# Engineering a minibinder against Brachionus START domain-containing protein 10

The target is START domain-containing protein 10 from Brachionus, or possibly one domain of it.

Target sequence: MLNLGEVRLPTDKDYENIRELCESDQGWTIDFTKNNLKIWTKQNELSPFKMIRAWAEFSDVSATVIYNVIQDDEYRRHWDTKLDSCHDICYITPCSNIGYYAIKSPKPFKNRDFVTQQCWLDLGPNKDKILFNHSVNHAKCPPKKGYVRGLSFITATVIKPTSPKSCILYYVTQSDPGGSFPVWVVNSATRVFAPKFMKKIYKASLKYEKWKAKHNPGFMPWVNPDQFSVARIDWNDIQPLDLGQFKKNQIDESQIAENQVQENDADDD

Starting binder sequence: MSKKDKEKDIKIAKKSFDVYEEFLASPDFNEPYDIDELEELLEDLEEIKKEVKKEGYKIALIALLFLIEEVKEEIEDEKEDE

Structure prediction before any mutation:
């Protein structure tokens, strides 16, 4: 299994581990069940931040549409209201790259950003689709002013077709947002906001094909890797991810008053 | 702050997340939220935020800032669907 800071070619075993993480009951606590949506939480030894798992059943959207909705960065800017910005840094294989993404925080907190190795696998028509990412350190994308660098220990998606026009979506994440938000608040927010995130994916999926037909319909780099707009990985750009340095650079956001939007960050040093 | 104040801070934060979860997880997955009910929830959360700031409850304030932003976003989303 890929670890924080590790950049390598994914193997069949890595994808099997992601499938097991999404589909196994071991260690998961059910926290929410309503209609066609389930949320679990899991505590592990990697972090005091809990892992969450969401499951949703879509009776009228194909697995391929869901997969394309998640993969299409241009479309993601339309439906993912938490997304501040994203771009690719380099590619590793036809099914793996290193990317940057930033997510919005409510004022007065700073936005978070992440640098991750991203991996995807499409097993074919009417077969499962598997995606995952984890945080890495790339020399050309260091922490920047105005953002708090977060860590994705794992973020994963398994999309299982249940018919040609229906599917199940699993979403799993364990992330440290950086800074010093109270762990309990982050764990609660991640759990209680997951239903809205799943609903946004669903609503976006109903509009995707019409949108895609009008917006560069042949541009699908996750299907056609010759369309990648970034260079192949330069392995000299991969740096160790120092968890001790990451924790040392944290700010205490419990001290930020609502009216202190311009406060200097400790990570500027 | 006293031990009792810290316990009340955490209790308000927990209750605020519970109210949000019951509200926004309630509608059927495919149905829109009621904008008037969302606006009432927002007003309630903003009023709690005023009291939380006045009392200096830092954990509850952080929770409310996240929750208020989520409700504002949902209101905007539902208005765009109209």
């Amino acid at each position: 299994m890929l670890n924080l800071g590790e950049v390598r070619l994914p193997t069949d075993k890595d994808y099997e581990n992601i499938r097991e993480l999404c589909e196994s009951d071991q260690g998961w606590t059910i926290d929410f069940t309503k209609n066609n949506l389930k949320i679990w939480t899991k505590q592990n030894e990697l972090s005091p931040f809990k892992m969450i798992r969401a499951w949703a059943e879509f009776s009228d959207v194909s697995a391929t549409v869901i997969y394309n909705v998640i993969q299409d960065d241009e479309y993601r800017r339309h439906w993912d209201t938490k997304l501040d910005s994203c771009h690719d840094i380099c590619y590793i294989t036809p099914c793996s790259n290193i990317g940057y993404y930033a997510i919005k925080s409510p004022k007065p907190f700073k936005n978070r950003d992440f640098v991750t190795q991203q991996c995807w696998l499409d097993l074919g028509p009417n077969k499962d689709k598997i995606l995952f990412n984890h945080s890495v350190n790339h020399a050309k994308c260091p922490p920047k002013k105005g953002y708090v660098r977060g860590l994705s220990f794992i973020t994963a998606t398994v999309i299982k077709p249940t018919s040609p026009k229906s599917c199940i979506l699993y979403y799993v994440t364990q992330s440290d947002p950086g800074g010093s938000f109270p762990v309990w608040v982050v764990n609660s927010a991640t759990r209680v906001f997951a239903p809205k995130f799943m609903k946004k994916i669903y609503k976006a999926s109903l509009k995707y094909e019409k949108w895609k037909a009008k917006h560069n319909p042949g541009f699908m780099p996750w299907v056609n890797p010759d369309q990648f707009s970034v260079a192949r990985i330069d392995w000299n750009d991969i740096q160790p991810l120092d968890l001790g340095q990451f924790k040392k650079n944290q700010i205490d956001e419990s001290q930020i008053a609502e009216n202190q939007v311009q406060e200097n960050d400790a990570d500027d040093d | 702050m006293s031990k009792k104040d810290k316990e009340k801070d955490i209790k308000i934060a927990k209750k605020s997340f519970d109210v949000y979860e019951e509200f926004l997880a309630s509608p059927d997955f495919n149905e829109p939220y009621d904008i008037d009910e969302l606006e009432e929830l927002l007003e309630d959360l903003e009023e709690i935020k005023k009291e939380v700031k006045k009392e200096g409850y830092k954990i509850a304030l952080i929770a409310l800032l996240f929750l208020i932003e989520e409700v504002k976003e949902e209101i905007e989303d539902e208005k765009e669907d109209e």

All structures and binding outcomes here come from computation, not from experiment.

## Round 1: F29I and K58E

The binder substitutions F29I, in a loop, and K58E, in helix 3, leave predicted binding about the same. Isoleucine loses the ring's contacts with target L37, A56 and Y202, but keeps F58, M198 and K199 and adds N36. Binder K58 only grazes the target, so reversing its charge may sacrifice little. The starting design remains the running best.

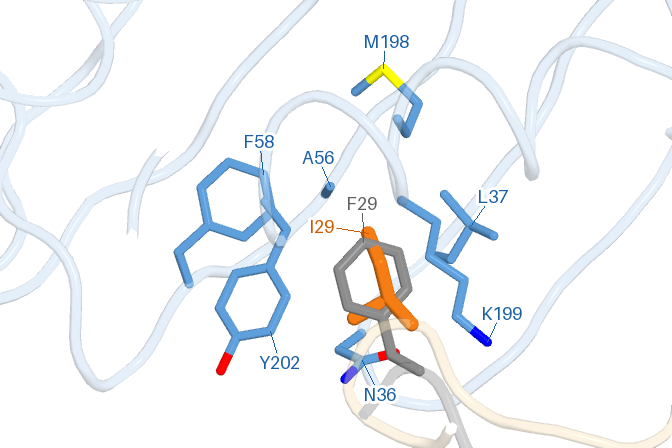
F29I, with the old side chain in gray, the new one in orange and target residues, including L37, F58, M198, K199 and Y202, in blue. The close-ups each come from a single predicted structure, whose polar contacts are dashed; the text follows the consensus of the predictions, so the two can differ.

## Round 2: I10L and E74Y

Pairing I10L in helix 1 with E74Y in helix 3 makes no appreciable difference to predicted binding. Position 10 loses a marginal contact with target W184. The tyrosine rests against target K196, while binder E70 loses a backbone hydrogen bond to that lysine, so gains and losses may cancel. Neither substitution is kept.

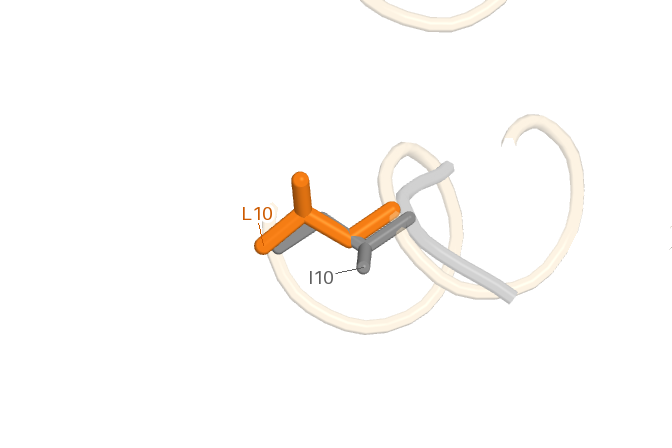
I10L, with no target residue near enough to be drawn.

## Round 3: K14G and A25E

With K14G and A25E, both in helix 1, the design is predicted to bind about as well as the running best, which stands. Glycine gives up most of the contact with target W184, and position 25 leaves target F32. A new salt bridge from binder K58 to target E258 may compensate.

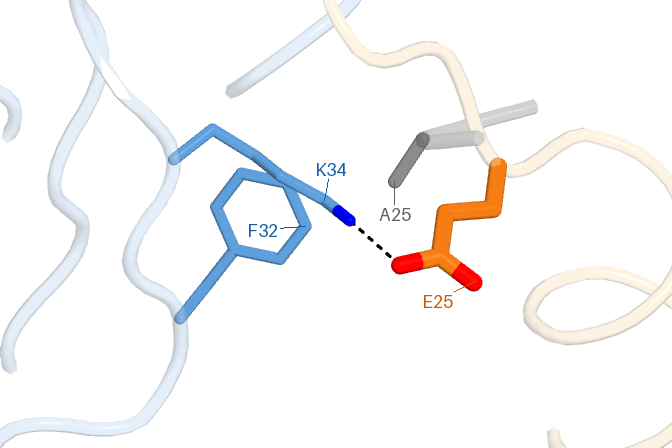
A25E beside target F32 and K34.

## Round 4: I62Q and E73Q

The helix 3 substitutions I62Q and E73Q are predicted to destabilize the complex greatly, and both are discarded. Binder I62 fits against a hydrophobic cluster of target F109, F181 and P182. Glutamine hydrogen-bonds to the backbone of target S254 but loses F181 and P182. At position 73, removing the charge ends the salt bridges to target K82 and K196. Either loss could account for the result.

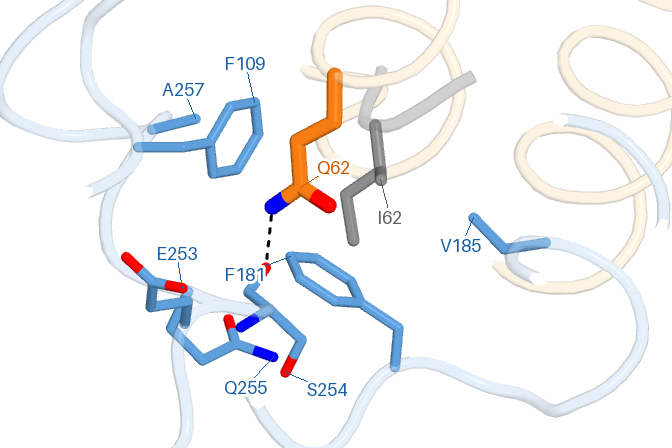
I62Q among target residues including F109, F181 and S254.

## Round 5: F17N and E70I

Predicted binding is far weaker with F17N in helix 1 and E70I in helix 3, so neither is kept. The ring of binder F17 spans W184, V185, S188, A189 and V192 on a largely nonpolar target helix, where asparagine makes only a hydrogen bond to S188. Isoleucine at 70 touches target V192 and F193 but cannot replace the salt bridges to K82 and K196. The binder also shifts on the target.

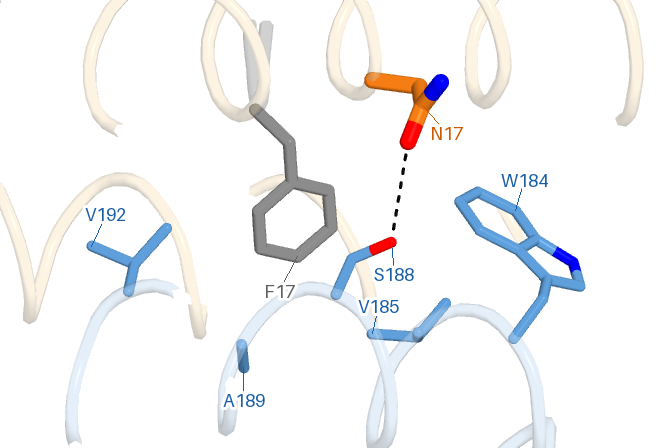
F17N facing target W184, V185, S188, A189 and V192.

## Round 6: F17Q and E70D

A design carrying F17Q and E70D is predicted to bind far worse and is set aside. Glutamine reaches target W184 and S188 but misses V185, A189 and V192. The shorter acid at 70 keeps the salt bridge to target K82 but loses the one to K196. Binder residues 20, 66, 67 and 70 all part from target F193, suggesting that the hydrophobic center of the interface loosens.

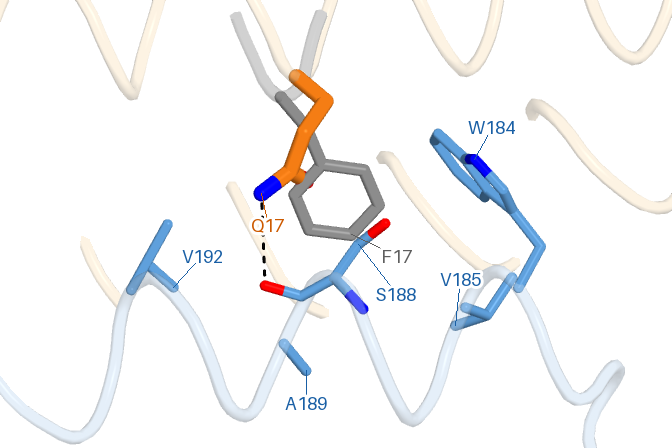
F17Q with target W184, V185, S188, A189 and V192.

## Round 7: Y20H and E74D

Y20H in helix 1 and E74D in helix 3 make the design less likely to bind, by the model. Binder Y20 contacts target V192 and F193, whereas the smaller histidine reaches only V192. Aspartate at 74 gains a salt bridge to target K196, apparently too little to offset the losses, which include binder L67's contact with target F193. The running best is unchanged.

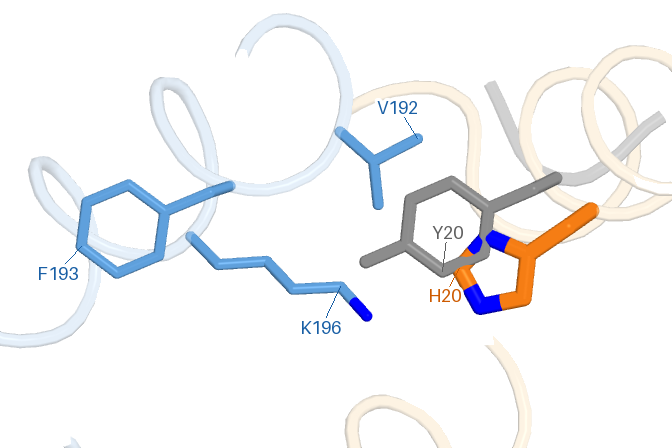
Y20H near target V192, F193 and K196.

## Round 8: S26Q and I62N

Combining the loop substitution S26Q with I62N gives much weaker predicted binding, and the pair is dropped. Residue 26 gains a backbone hydrogen bond to target K34. Asparagine at 62 bonds to the target backbone at S254 and I256 but leaves F181 and P182, and the binder settles differently. As in round 4, hydrogen bonds at 62 seem a poor exchange for nonpolar burial, although neither round changes that position alone.

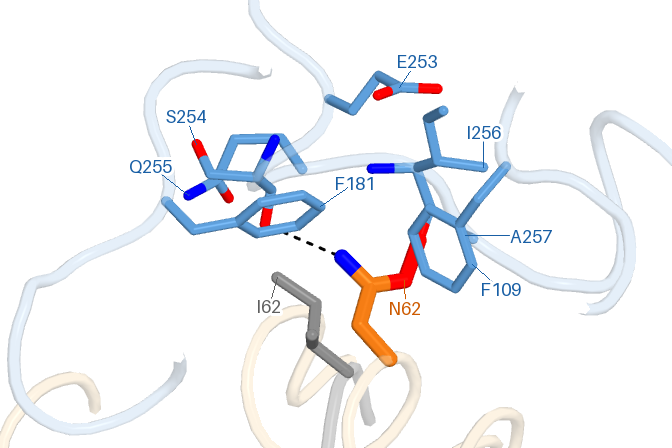
I62N among target residues including F109, F181, S254 and I256.

## Round 9: K14R and F17L

K14R and F17L, both in helix 1, are predicted to destabilize the complex severely and are not adopted. Arginine lies against target W184 as the lysine does. Leucine, however, retains only S188 from the target patch that binder F17 covers. Hydrophobicity alone therefore seems insufficient at 17, where the breadth of the ring probably matters.

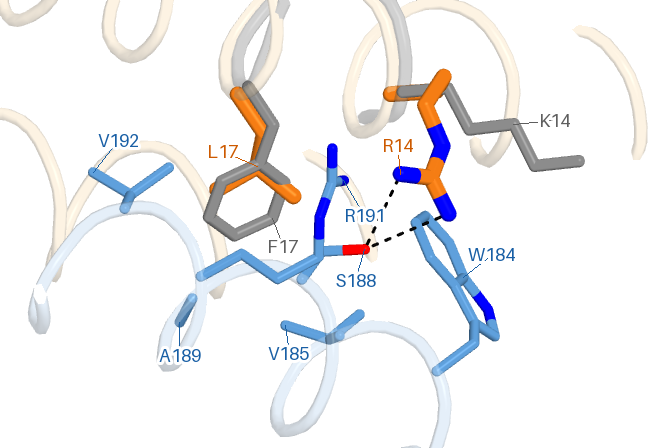
F17L and K14R with target residues including W184, S188 and V192.

## Round 10: A63F and E73D

With A63F and E73D in helix 3, the design is far less likely to bind, by the model, and the running best stands. The new ring reaches target W184 and V185, but binder F17 loses those same residues and binder I62 loses target P182, which suggests crowding. Meanwhile, the shorter acid at 73 trades its salt bridge with target K82 for one with K200. The two effects cannot be separated.

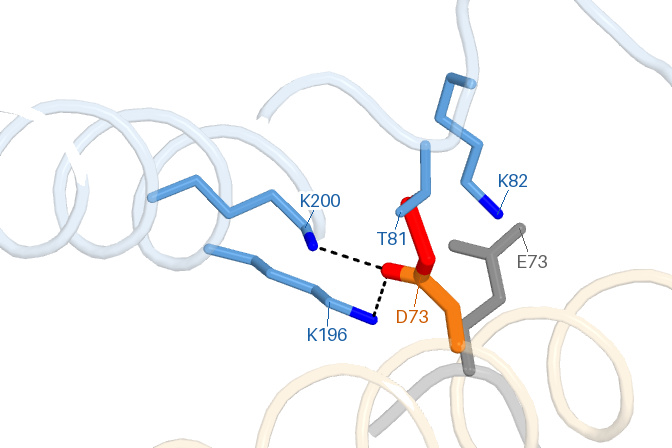
E73D with target T81, K82, K196 and K200.

## Round 11: E74Q and D77S

Predicted binding holds roughly steady after E74Q and D77S in helix 3, and neither is carried forward. Glutamine leans on target K196, while serine gives up the salt bridge to target K200. That bridge may be dispensable, or gains elsewhere, such as binder K58 pairing with target E258, may mask its loss.

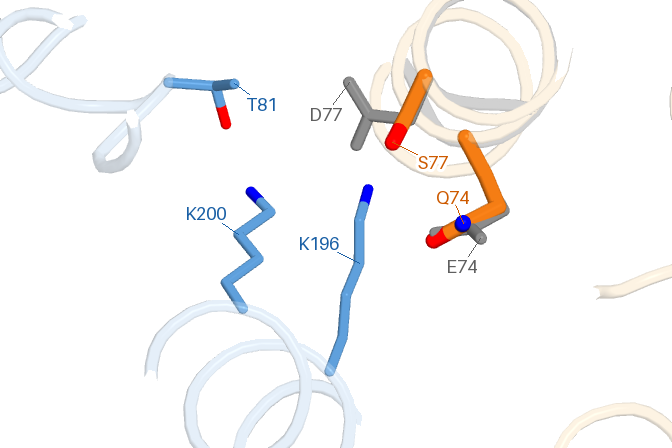
D77S and E74Q near target T81, K196 and K200.

## Round 12: L67F and E70Y

The helix 3 variant with L67F and E70Y is predicted to bind much worse and is discarded. Binder L67 and E70 both touch target F193, and neither aromatic replacement does. Tyrosine stays beside target K196 but lacks the charge for salt bridges to it and to K82. Larger side chains apparently need not bring a better fit.

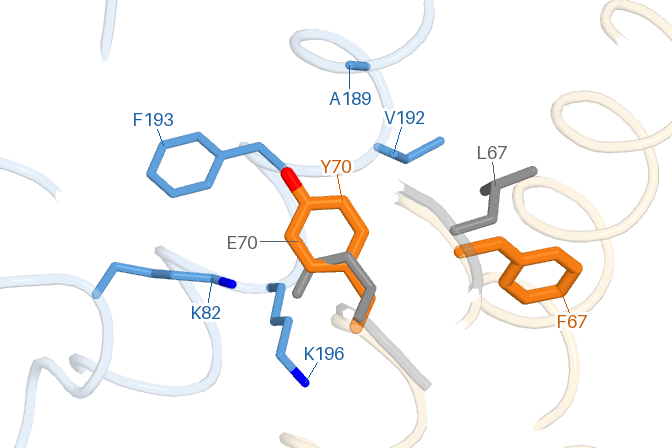
E70Y and L67F with target residues including K82, F193 and K196.

## Round 13: Y33A and E74F

Y33A in the loop and E74F in helix 3 are predicted to stabilize the complex, and this design becomes the running best. Alanine relinquishes most of the contact with target K199, while phenylalanine lies against target K196, plausibly along its aliphatic stem. Elsewhere, binder L24 gains contact with target F32 and a backbone hydrogen bond to K34, and binder K58 pairs with target E258.

Neither substitution can be credited alone. Tyrosine at 74 makes a similar contact in round 2 without a predicted gain, so a ring there is no guarantee.

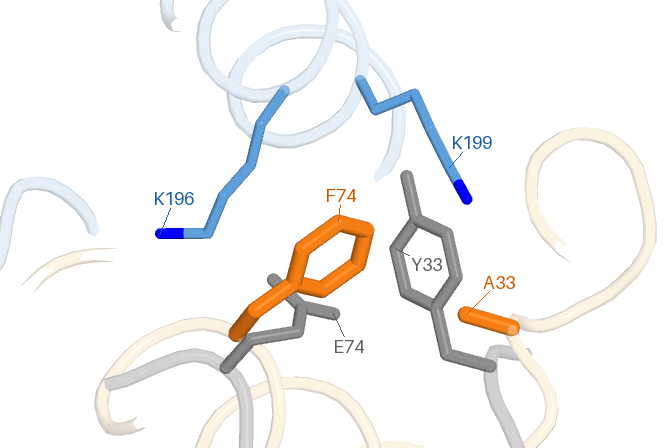
E74F and Y33A with target K196 and K199.

## Round 14: D5E and K53E

Adding D5E in helix 1 and K53E in helix 2 to the new running best leaves predicted binding essentially level, so neither is retained. Position 5 has no lasting contact with the target as either acid. Position 53 loses its contact with target V261, seemingly at little cost.

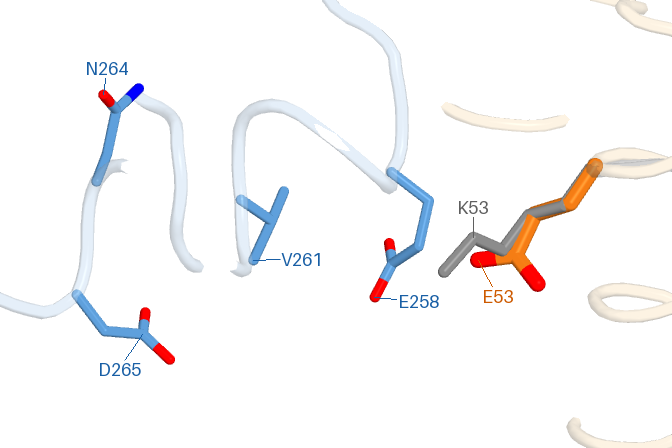
K53E with target E258, V261, N264 and D265.

## Round 15: F17L and S26Y

F17L in helix 1 with S26Y in the loop makes predicted binding far weaker, and the running best stands. Leucine holds target W184, V185 and S188 this time, but still misses A189 and V192. Tyrosine at 26 loses the backbone hydrogen bond to target K34, and binder Y20 separates from target F193. The result fits a need for the ring at 17, though S26Y may contribute.

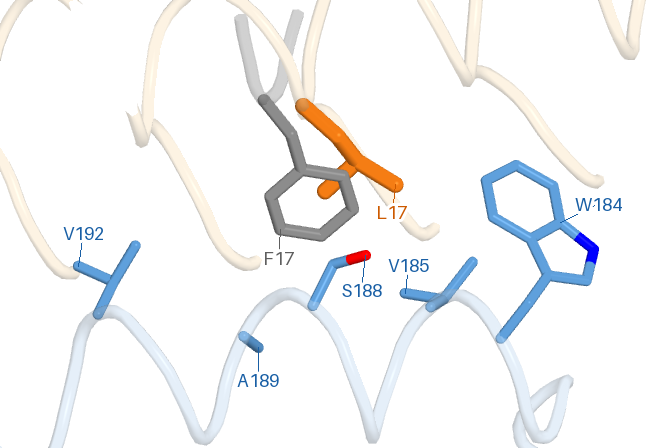
F17L against target W184, V185, S188, A189 and V192.

## Round 16: K53E and E69D

With K53E in helix 2 and E69D in helix 3, the design is predicted to bind better and becomes the running best. Position 53 again releases target V261. Aspartate at 69 preserves the contact with target P106 and adds a salt bridge to K82, perhaps because the shorter side chain places its carboxylate more suitably. Since K53E brings no predicted gain alongside D5E in round 14, E69D is the likelier cause, although it is never tested alone.

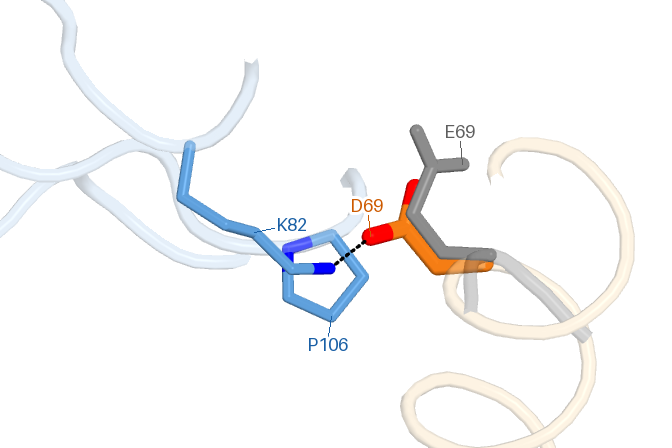
E69D beside target K82 and P106.

## The final design

The overall best carries Y33A, K53E, E69D and E74F, and is predicted to bind better than the starting design, with a confidently modelled interface.

Final binder sequence: MSKKDKEKDIKIAKKSFDVYEEFLASPDFNEPADIDELEELLEDLEEIKKEVEKEGYKIALIALLFLIDEVKEFIEDEKEDE

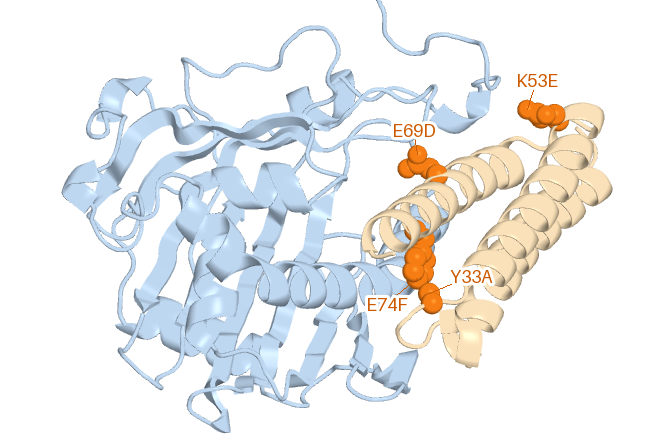
The whole final complex, with the target in pale blue, the binder in pale orange and the side chains that differ from the start as orange spheres.

## What this target wants from a binder

The predictions favor a hydrophobic center built from binder helices 1 and 3. Phenylalanine at 17 spreads across the target helix from W184 to V192, and isoleucine at 62 meets target F109, F181 and P182. Binder Y20, F66 and L67 gather around target F193, and contact with that residue is eroded in most designs with weaker predicted binding.

Beside this center, the predictions favor acids facing the target's lysines. Binder D69, E70 and E73 all pair with target K82 in the final design, while D77, E78 and D81 extend the acidic surface toward target K196, K200, K203 and K207. Phenylalanine at 74, against target K196, is favored in combination with alanine at 33. Binder positions 5, 10, 14, 25, 29, 53, 58 and 77 appear more tolerant of change.

Because substitutions come in pairs, rules for single positions remain inferences. With that limit, the predictions argue against smaller or polar residues at 17, histidine at 20, polar amides at 62, bulky rings at 63 or 67, and shortening or neutralizing the glutamates at 70 and 73.